The target is a bacterial acyl-CoA thioesterase of the YbgC/FadM family, and the binder is a nanobody of 113 residues. The site lies along the target's N-terminal loop and strand, and takes in neighbouring strands, a second loop and part of a helix.

Target sequence: MSRTDFVFPVRIHYEDTDAGGVVYHANYPRYMARTRTECLRELGHELVKLEQDFIFAVRSVSIDFLKPVFLNDLLQVHVTVARKGKTSLDIRHEIYRENIIVCHADVNVAGHVASSFRPQAIPFEVG

Starting nanobody: QVQLQESGGGLVQPGGSLRLSCAASGTTVRRSALGWYRQAPGKERELVASIYTADITEYAESVEGRFTISRDNVKNTLYLQMNSLKPEDTAMYYCRDFIRNSWGQGTQVTVSS

This is the structural model for those sequences.
């Protein structure tokens, strides 16, 4: 891990896990999306939908699940803008427990007019 | 270039307190994601406390209630207040910047009677 743009914590609670205390794999995209939202908040863009009629929508997600995660684990969820285009971003997520990578993903998000869902150029600086 | 320098370690009796400092240069502690790790002899380095945007903090179960992470944006310094110290807290303590993946060189904390 040489560079990252943003990091946010996720503590694993009972509701995240199956009967054996292992995190359901379907939860990892939720942690990633929450972290992208917190990243936008840090950049000052938390109200862009209401103020600029703009929204990102996820176009594709590719996820590798590397190690199990358990109840009460503390995860660090990373965001890196790997590529920025006029209307889209390629985002890399890495999820760590301590110094151990447990999951990574590549996500493509695209900008849209929030009210009409038409494609739109990203109206602010990222990355 | 990011540089992190820890200080404030030392020898202390059980039940005592220490305050560790991590002075940052080449980066800012304001709004950064930072943490304190420790490594006892023969053990892996473990995260004990971390601080994120909006001053959200997280602690290892073994130190929660006894340790407090904080930062001073004016002095560009990260702190770890360690209270009610136990022999099990004996370790080399390191600060880390998660964004830059940078580490300090460490400061020794020894808790013994």
């Amino acid at each position: 891990m040489s560079r990252t743009d943003f990091v946010f914590p996720v503590r694993i609670h009972y509701e995240d896990t199956d009967a054996g205390g292992v995190v359901y794999h379907a939860n990892y995209p939720r942690y990633m999306a929450r972290t992208r939202t917190e990243c936008l908040r840090e950049l000052g863009h938390e109200l862009v939908k209401l103020e600029q009629d703009f929204i990102f929508a996820v176009r594709s997600v590719s996820i590798d699940f590397l190690k199990p995660v358990f109840l009460n684990d503390l995860l660090q969820v990373h965001v890196t803008v790997a590529r920025k285009g006029k209307t889209s971003l390629d985002i890399r997520h890495e999820i760590y427990r301590e110094n151990i990578i447990v999951c990574h993903a590549d996500v493509n998000v695209a900008g849209h007019v929030a009210s009409s869902f038409r494609p739109q150029a990203i109206p602010f600086e990222v990355g | 270039q990011v540089q992190l320098q820890e200080s404030g370690g030392g020898l202390v009796q059980p039940g005592g307190s220490l305050r560790l400092s991590c002075a940052a240069s080449g980066t800012t502690v304001r709004r950064s994601a930072l943490g304190w790790y420790r490594q006892a002899p023969g053990k892996e380095r473990e995260l004990v406390a971390s601080i994120y945007t909006a001053d959200i903090t997280e602690y290892a179960e073994s130190v929660e209630g006894r340790f407090t992470i904080s930062r001073d944006n004016v002095k560009n310094t990260l702190y770890l207040q360690m209270n009610s110290l136990k022999p099990e807290d004996t370790a080399m303590y390191y600060c880390r910047d998660f964004i830059r993946n940078s580490w300090g060189q460490g400061t020794q904390v020894t808790v013994s009677s």

Nothing here was measured: all structures and outcomes are computed predictions. Residues are numbered sequentially along each chain, without an antibody numbering scheme. Every mutation was in the nanobody, and each mutant was built on and compared with the best design so far, called the reference.

The first mutant was E58S. Glu58, in CDR2, formed a salt bridge with the target's Arg11 and lay against its Pro9 and Leu74. Predicted affinity fell sharply, and the model could no longer place the nanobody with confidence. Serine is short and uncharged, so it probably could replace neither the ion pair nor the packing.

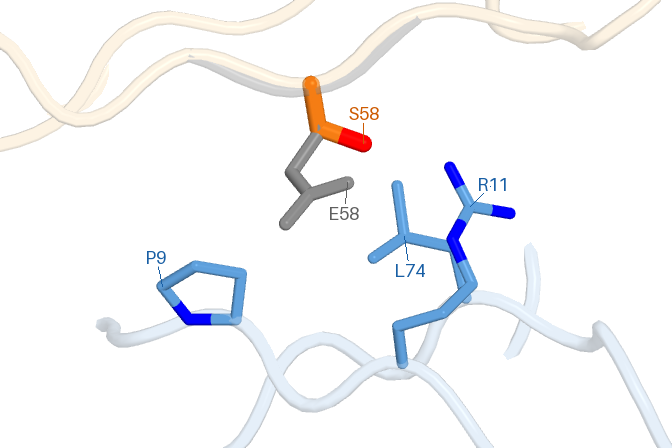
E58S overlaid on the reference pose, with the old side chain gray, the new one orange, and target Pro9, Arg11 and Leu74 blue. The close-ups each come from a single predicted structure, whose polar contacts are dashed; only those that persist from model to model count as bonds in the text.

I99A shortened a CDR3 side chain that rested on the target's Thr4, Phe6 and Val7. This was predicted to be strongly deleterious. No reliable pose emerged, perhaps because this version of the loop depended on isoleucine's hydrophobic bulk.

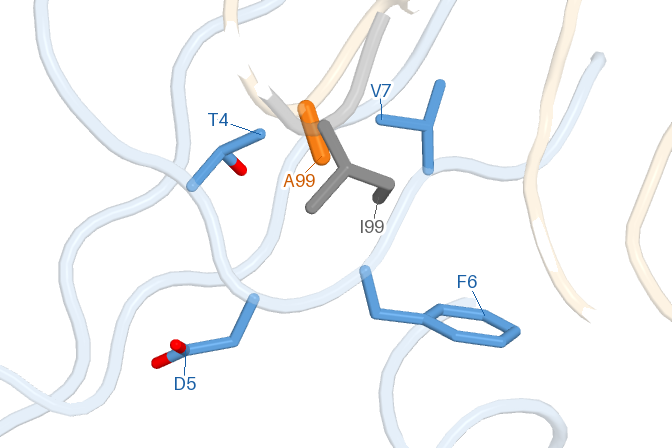
I99A overlaid near target Thr4, Phe6 and Val7.

S50A, Y59W and F98Y came together. In CDR2, Ser50 grazed the target's Leu74 and Tyr59 made a backbone hydrogen bond to its Arg11, while Phe98 in CDR3 brushed target Thr4, Val7 and His78. The mutant was far less likely to bind, by the model. Its placement was uncertain, and no single mutation could be blamed.

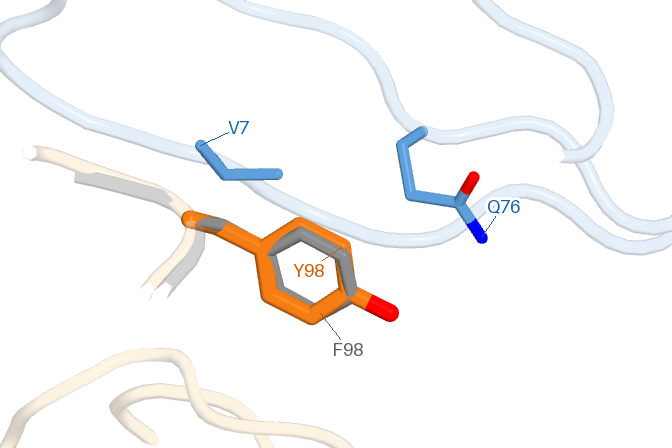
F98Y overlaid near target Val7 and Gln76.

T53S removed a methyl group from Thr53, a CDR2 residue set against the target's Phe6 and Glu42. The modelled interaction got much weaker, with no convincing pose. The lost contacts alone hardly explained so large an effect.

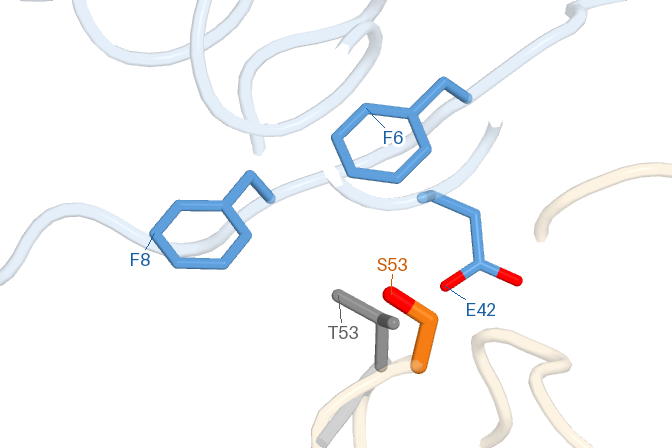
T53S overlaid near target Phe6, Phe8 and Glu42.

R100S replaced a CDR3 arginine that only skimmed the target's Ser2. It was predicted to boost binding and became the reference. Ser100 made no lasting target contact, and the nanobody's Arg31 stopped packing against target Glu42, so the contacts did not account for the gain. Shedding a long, charged side chain with little to do may have helped the loop settle.

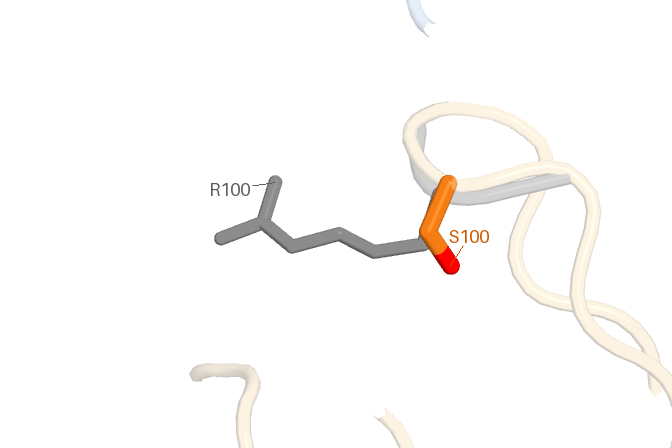
R100S, with no target residue close enough to draw.

T53S was then made on this new background, where Thr53 touched the target's Phe6 and Phe8 and hydrogen-bonded to its Glu42. This time it was predicted to be neutral, and the reference stayed. Ser53 packed against target Phe6 and Glu42 without the hydrogen bond. The methyl group's value apparently depended on the rest of the nanobody.

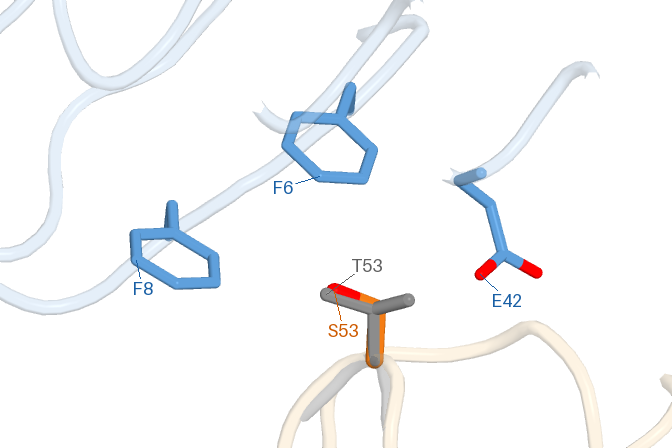
T53S beside target Phe6, Phe8 and Glu42.

The next mutant combined Y52Q, Y59I and F98Y. Tyr52, in CDR2, covered the target's Val7, Phe8 and Pro9 and hydrogen-bonded to its Gln76. Tyr59 lightly touched target Arg11, and Phe98 leaned on target Gln76. Predicted affinity dropped steeply, leaving no trustworthy pose. Losing the ring at 52 was a plausible cause, but the mutations could not be separated.

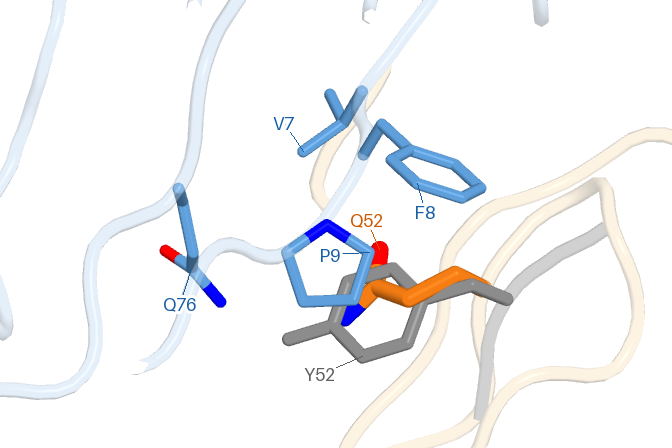
Y52Q overlaid near target Val7, Phe8, Pro9 and Gln76.

Y52F kept the ring that lay across that target strand and removed only the hydroxyl. Even so, it was predicted to diminish binding greatly. The model was unsure of the pose, which suggested that a ring was not enough and that the hydrogen bond to target Gln76 mattered.

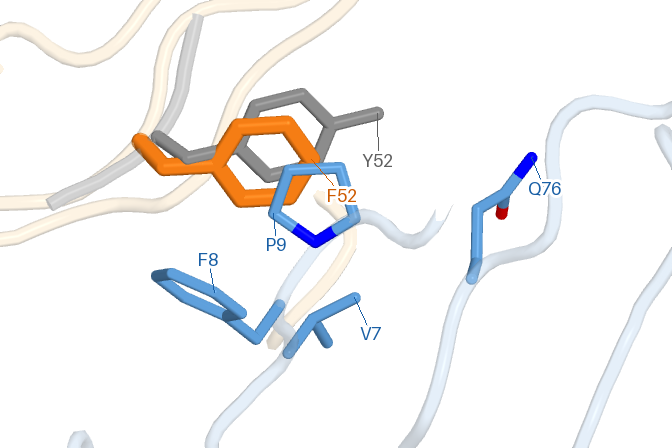
Y52F beside target Val7, Phe8, Pro9 and Gln76.

Y52K exchanged the same tyrosine for a flexible, positively charged side chain. By the model, binding became much less likely, and no clear docking position remained. Lysine can donate hydrogen bonds, but it presumably lacked the flat face suited to this largely nonpolar patch.

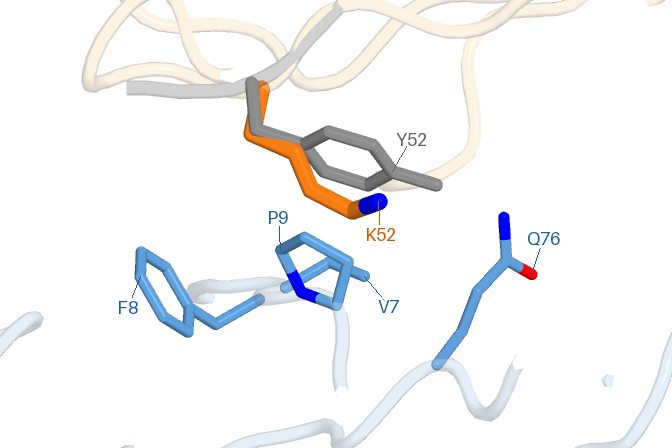
Y52K overlaid near target Val7, Phe8, Pro9 and Gln76.

T53G removed the whole side chain that touched the target's Phe6, Phe8 and Glu42. The prediction was strongly deleterious, with the pose unresolved. Since serine had been tolerated on this background, the position may need at least a small side chain, or glycine may have made CDR2 too flexible.

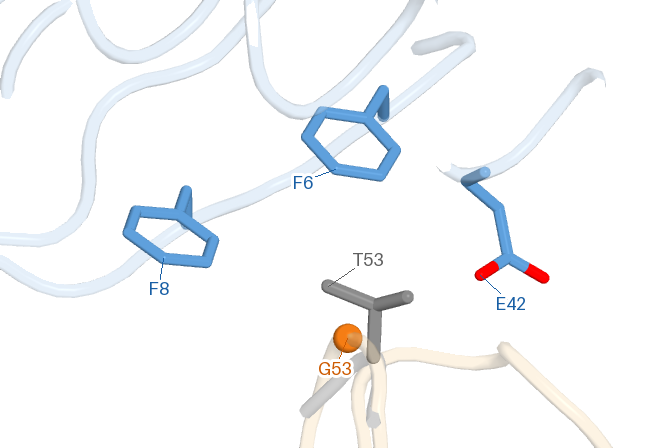
T53G overlaid near target Phe6, Phe8 and Glu42.

Y52M was joined by R96F and N101V in CDR3. Besides Tyr52's strand contacts, these affected Arg96's hydrogen bond to the target's Asn99 and Asn101's packing against its Met1. The modelled interaction weakened greatly, and no dependable complex formed. All three replacements lacked good hydrogen-bonding groups, though their individual effects were unknown.

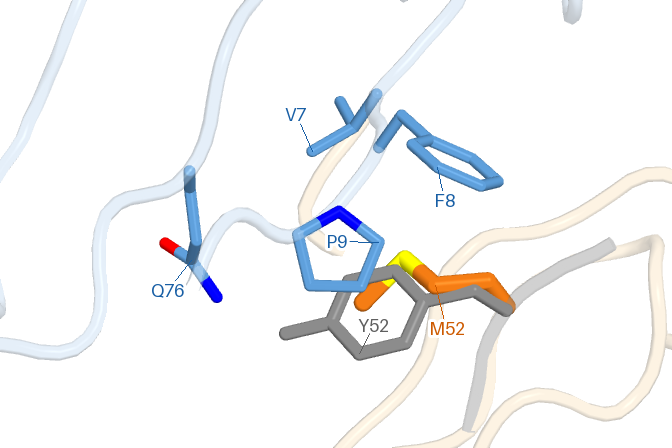
Y52M overlaid near target Val7, Phe8, Pro9 and Gln76.

Another mutant carried T53S, F98M and I99A. Thr53 touched the target's Phe6, Phe8 and Glu42, and Phe98 its Gln76. Ile99 packed against target Thr4, Phe6 and Val7 and shared a backbone-to-backbone hydrogen bond with Thr4. Predicted affinity rose, and all three mutations entered the reference.

Ser53 stayed on target Phe6, Met98 reached both target Val7 and Gln76, and Ala99 kept the backbone bond. The nanobody's Arg96 lost its bond to target Asn99, and Asn101 left target Met1. Methionine may have supplied some of the packing that isoleucine gave up, which would help explain why I99A was now tolerated, but no mutation could be credited individually.

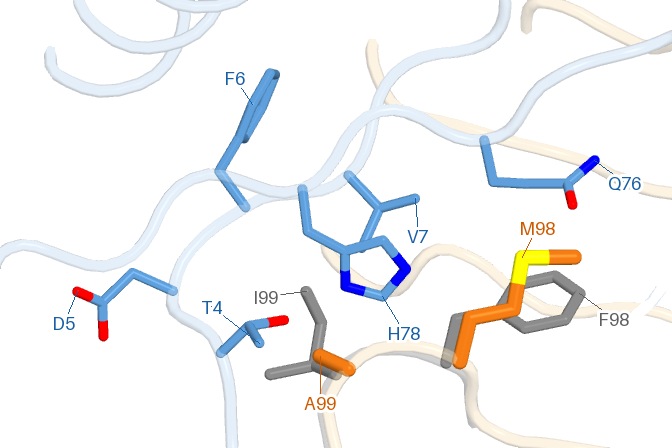
I99A and F98M beside target Thr4, Phe6, Val7, Gln76 and His78.

R96Q changed an arginine that now only brushed the target's Glu98 and Asn99. The modelled interaction got stronger, and this mutant took over as the reference. Gln96 hydrogen-bonded to target Asn99, while the nanobody's framework residue Tyr37 gained packing on target Glu98 and a hydrogen bond to the backbone of target Asn99. The shorter, neutral amide probably let this target loop sit closer to the framework.

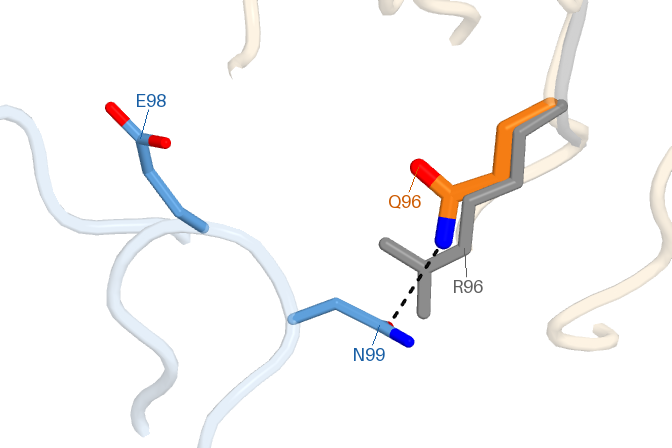
R96Q beside target Glu98 and Asn99.

I56K put a charge in CDR2 where isoleucine had rested on the target's Phe8. Predicted affinity held about level, so the mutation was not kept. Lys56 touched target Phe8 and Pro9, and the nanobody's Glu58 also gained contact with Pro9. Lysine's hydrocarbon stem could probably stand in for isoleucine.

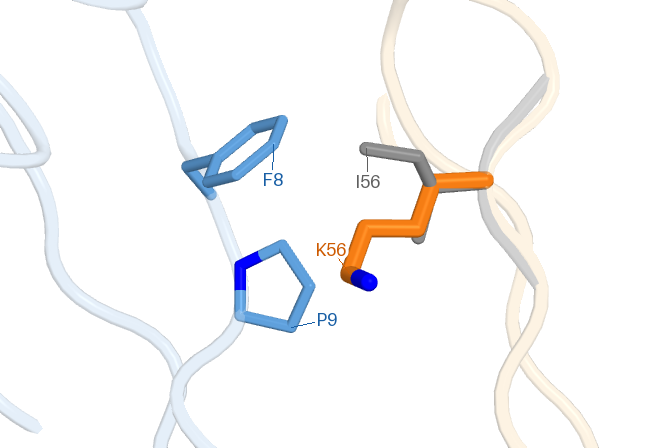
I56K beside target Phe8 and Pro9.

M98Y placed an aromatic ring where methionine lay against the target's Val7 and Gln76. It was predicted to diminish binding severely. Tyr98 kept those contacts, but the framework's Tyr37 lost its hold on target Glu98 and Asn99, and its Leu47 lost a backbone hydrogen bond to target Glu98. The larger, stiffer side chain may have pushed the framework away from that loop.

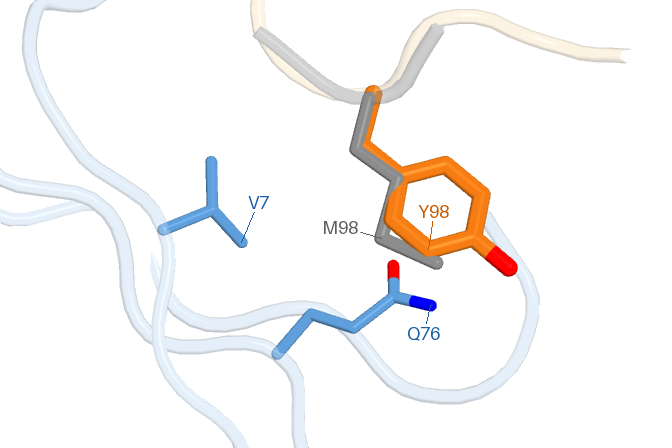
M98Y beside target Val7 and Gln76.

R31K, Y52T and N101K were made together. Arg31, in CDR1, packed against and formed a salt bridge with the target's Glu42. Tyr52 spanned target Val7 to Pro9 and Gln76, and Asn101 now hydrogen-bonded to target Asn99. The combination was predicted to be highly deleterious and gave no credible pose. Threonine was probably too short to replace tyrosine, although either lysine could have contributed.

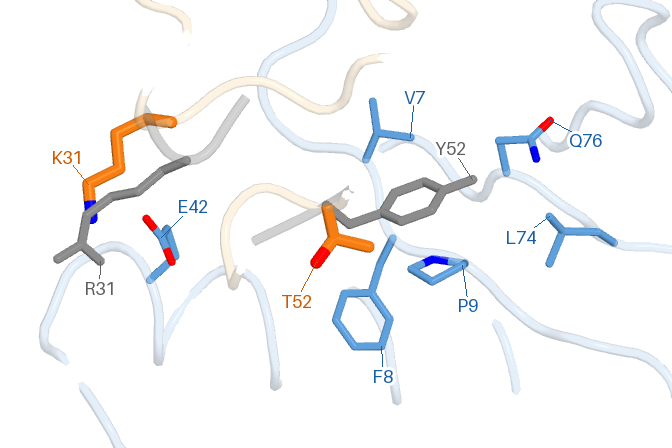
Y52T and R31K overlaid near target Val7, Phe8, Pro9, Glu42 and Gln76.

Y52D, S53G and S100E altered the same tyrosine, the serine on the target's Phe6, and the CDR3 serine that grazed its Arg3. The model rated this mutant far less likely to bind and could not settle on a pose. That agreed with the earlier losses from replacing Tyr52 or putting glycine at 53, and left the effect of S100E unknown.

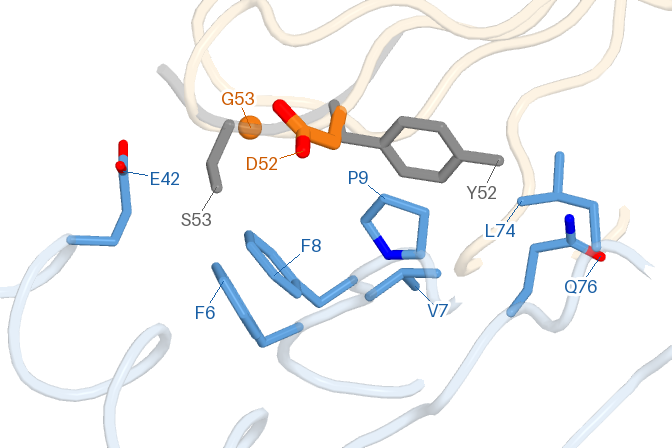
Y52D and S53G overlaid near target Phe6, Val7, Phe8, Pro9, Glu42 and Gln76.

The best design overall was therefore the reference reached with R96Q, carrying T53S, R96Q, F98M, I99A and R100S. Its interface was confidently modelled, and it was predicted to bind far better than the starting nanobody.

Final nanobody: QVQLQESGGGLVQPGGSLRLSCAASGTTVRRSALGWYRQAPGKERELVASIYSADITEYAESVEGRFTISRDNVKNTLYLQMNSLKPEDTAMYYCQDMASNSWGQGTQVTVSS

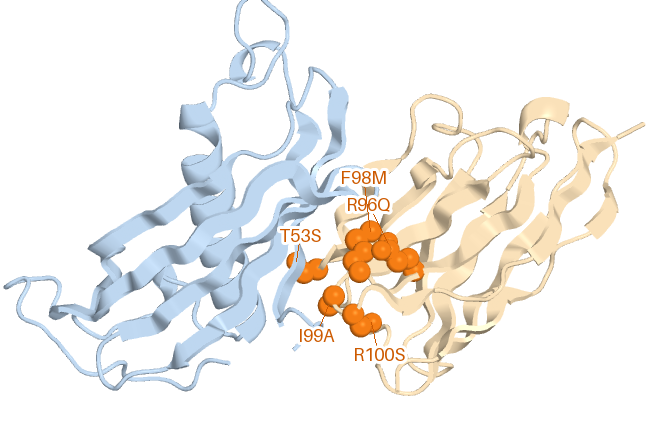
The final complex, with the target pale blue, the nanobody pale orange, and side chains that differ from the start as orange spheres.

Against this target, the predictions favor a nanobody that covers the strand from Phe6 to Pro9 and makes polar contacts around it. Tyrosine at nanobody position 52 appears central, with its ring on the strand and its hydroxyl toward target Gln76. Every mutant lacking it fared much worse, even with phenylalanine. Glutamate is favored over serine at 58, opposite target Arg11. Position 53 suits threonine or, in the right background, serine, while 56 accepts isoleucine or lysine. The final model also pairs nanobody Arg31 with target Glu42 and nanobody Asp97 with target Arg3, though neither pair was tested alone.

In CDR3, the predictions favor glutamine at 96 to bond with target Asn99, and serine over arginine at 100. Flexible methionine suits 98, and with it and the accompanying mutations, alanine at 99 suffices, its backbone bonded to target Thr4. They argue against glycine at 53, tyrosine at 98, and changes that pull the framework's Tyr37 and Leu47 away from the target's Glu98 and Asn99 loop.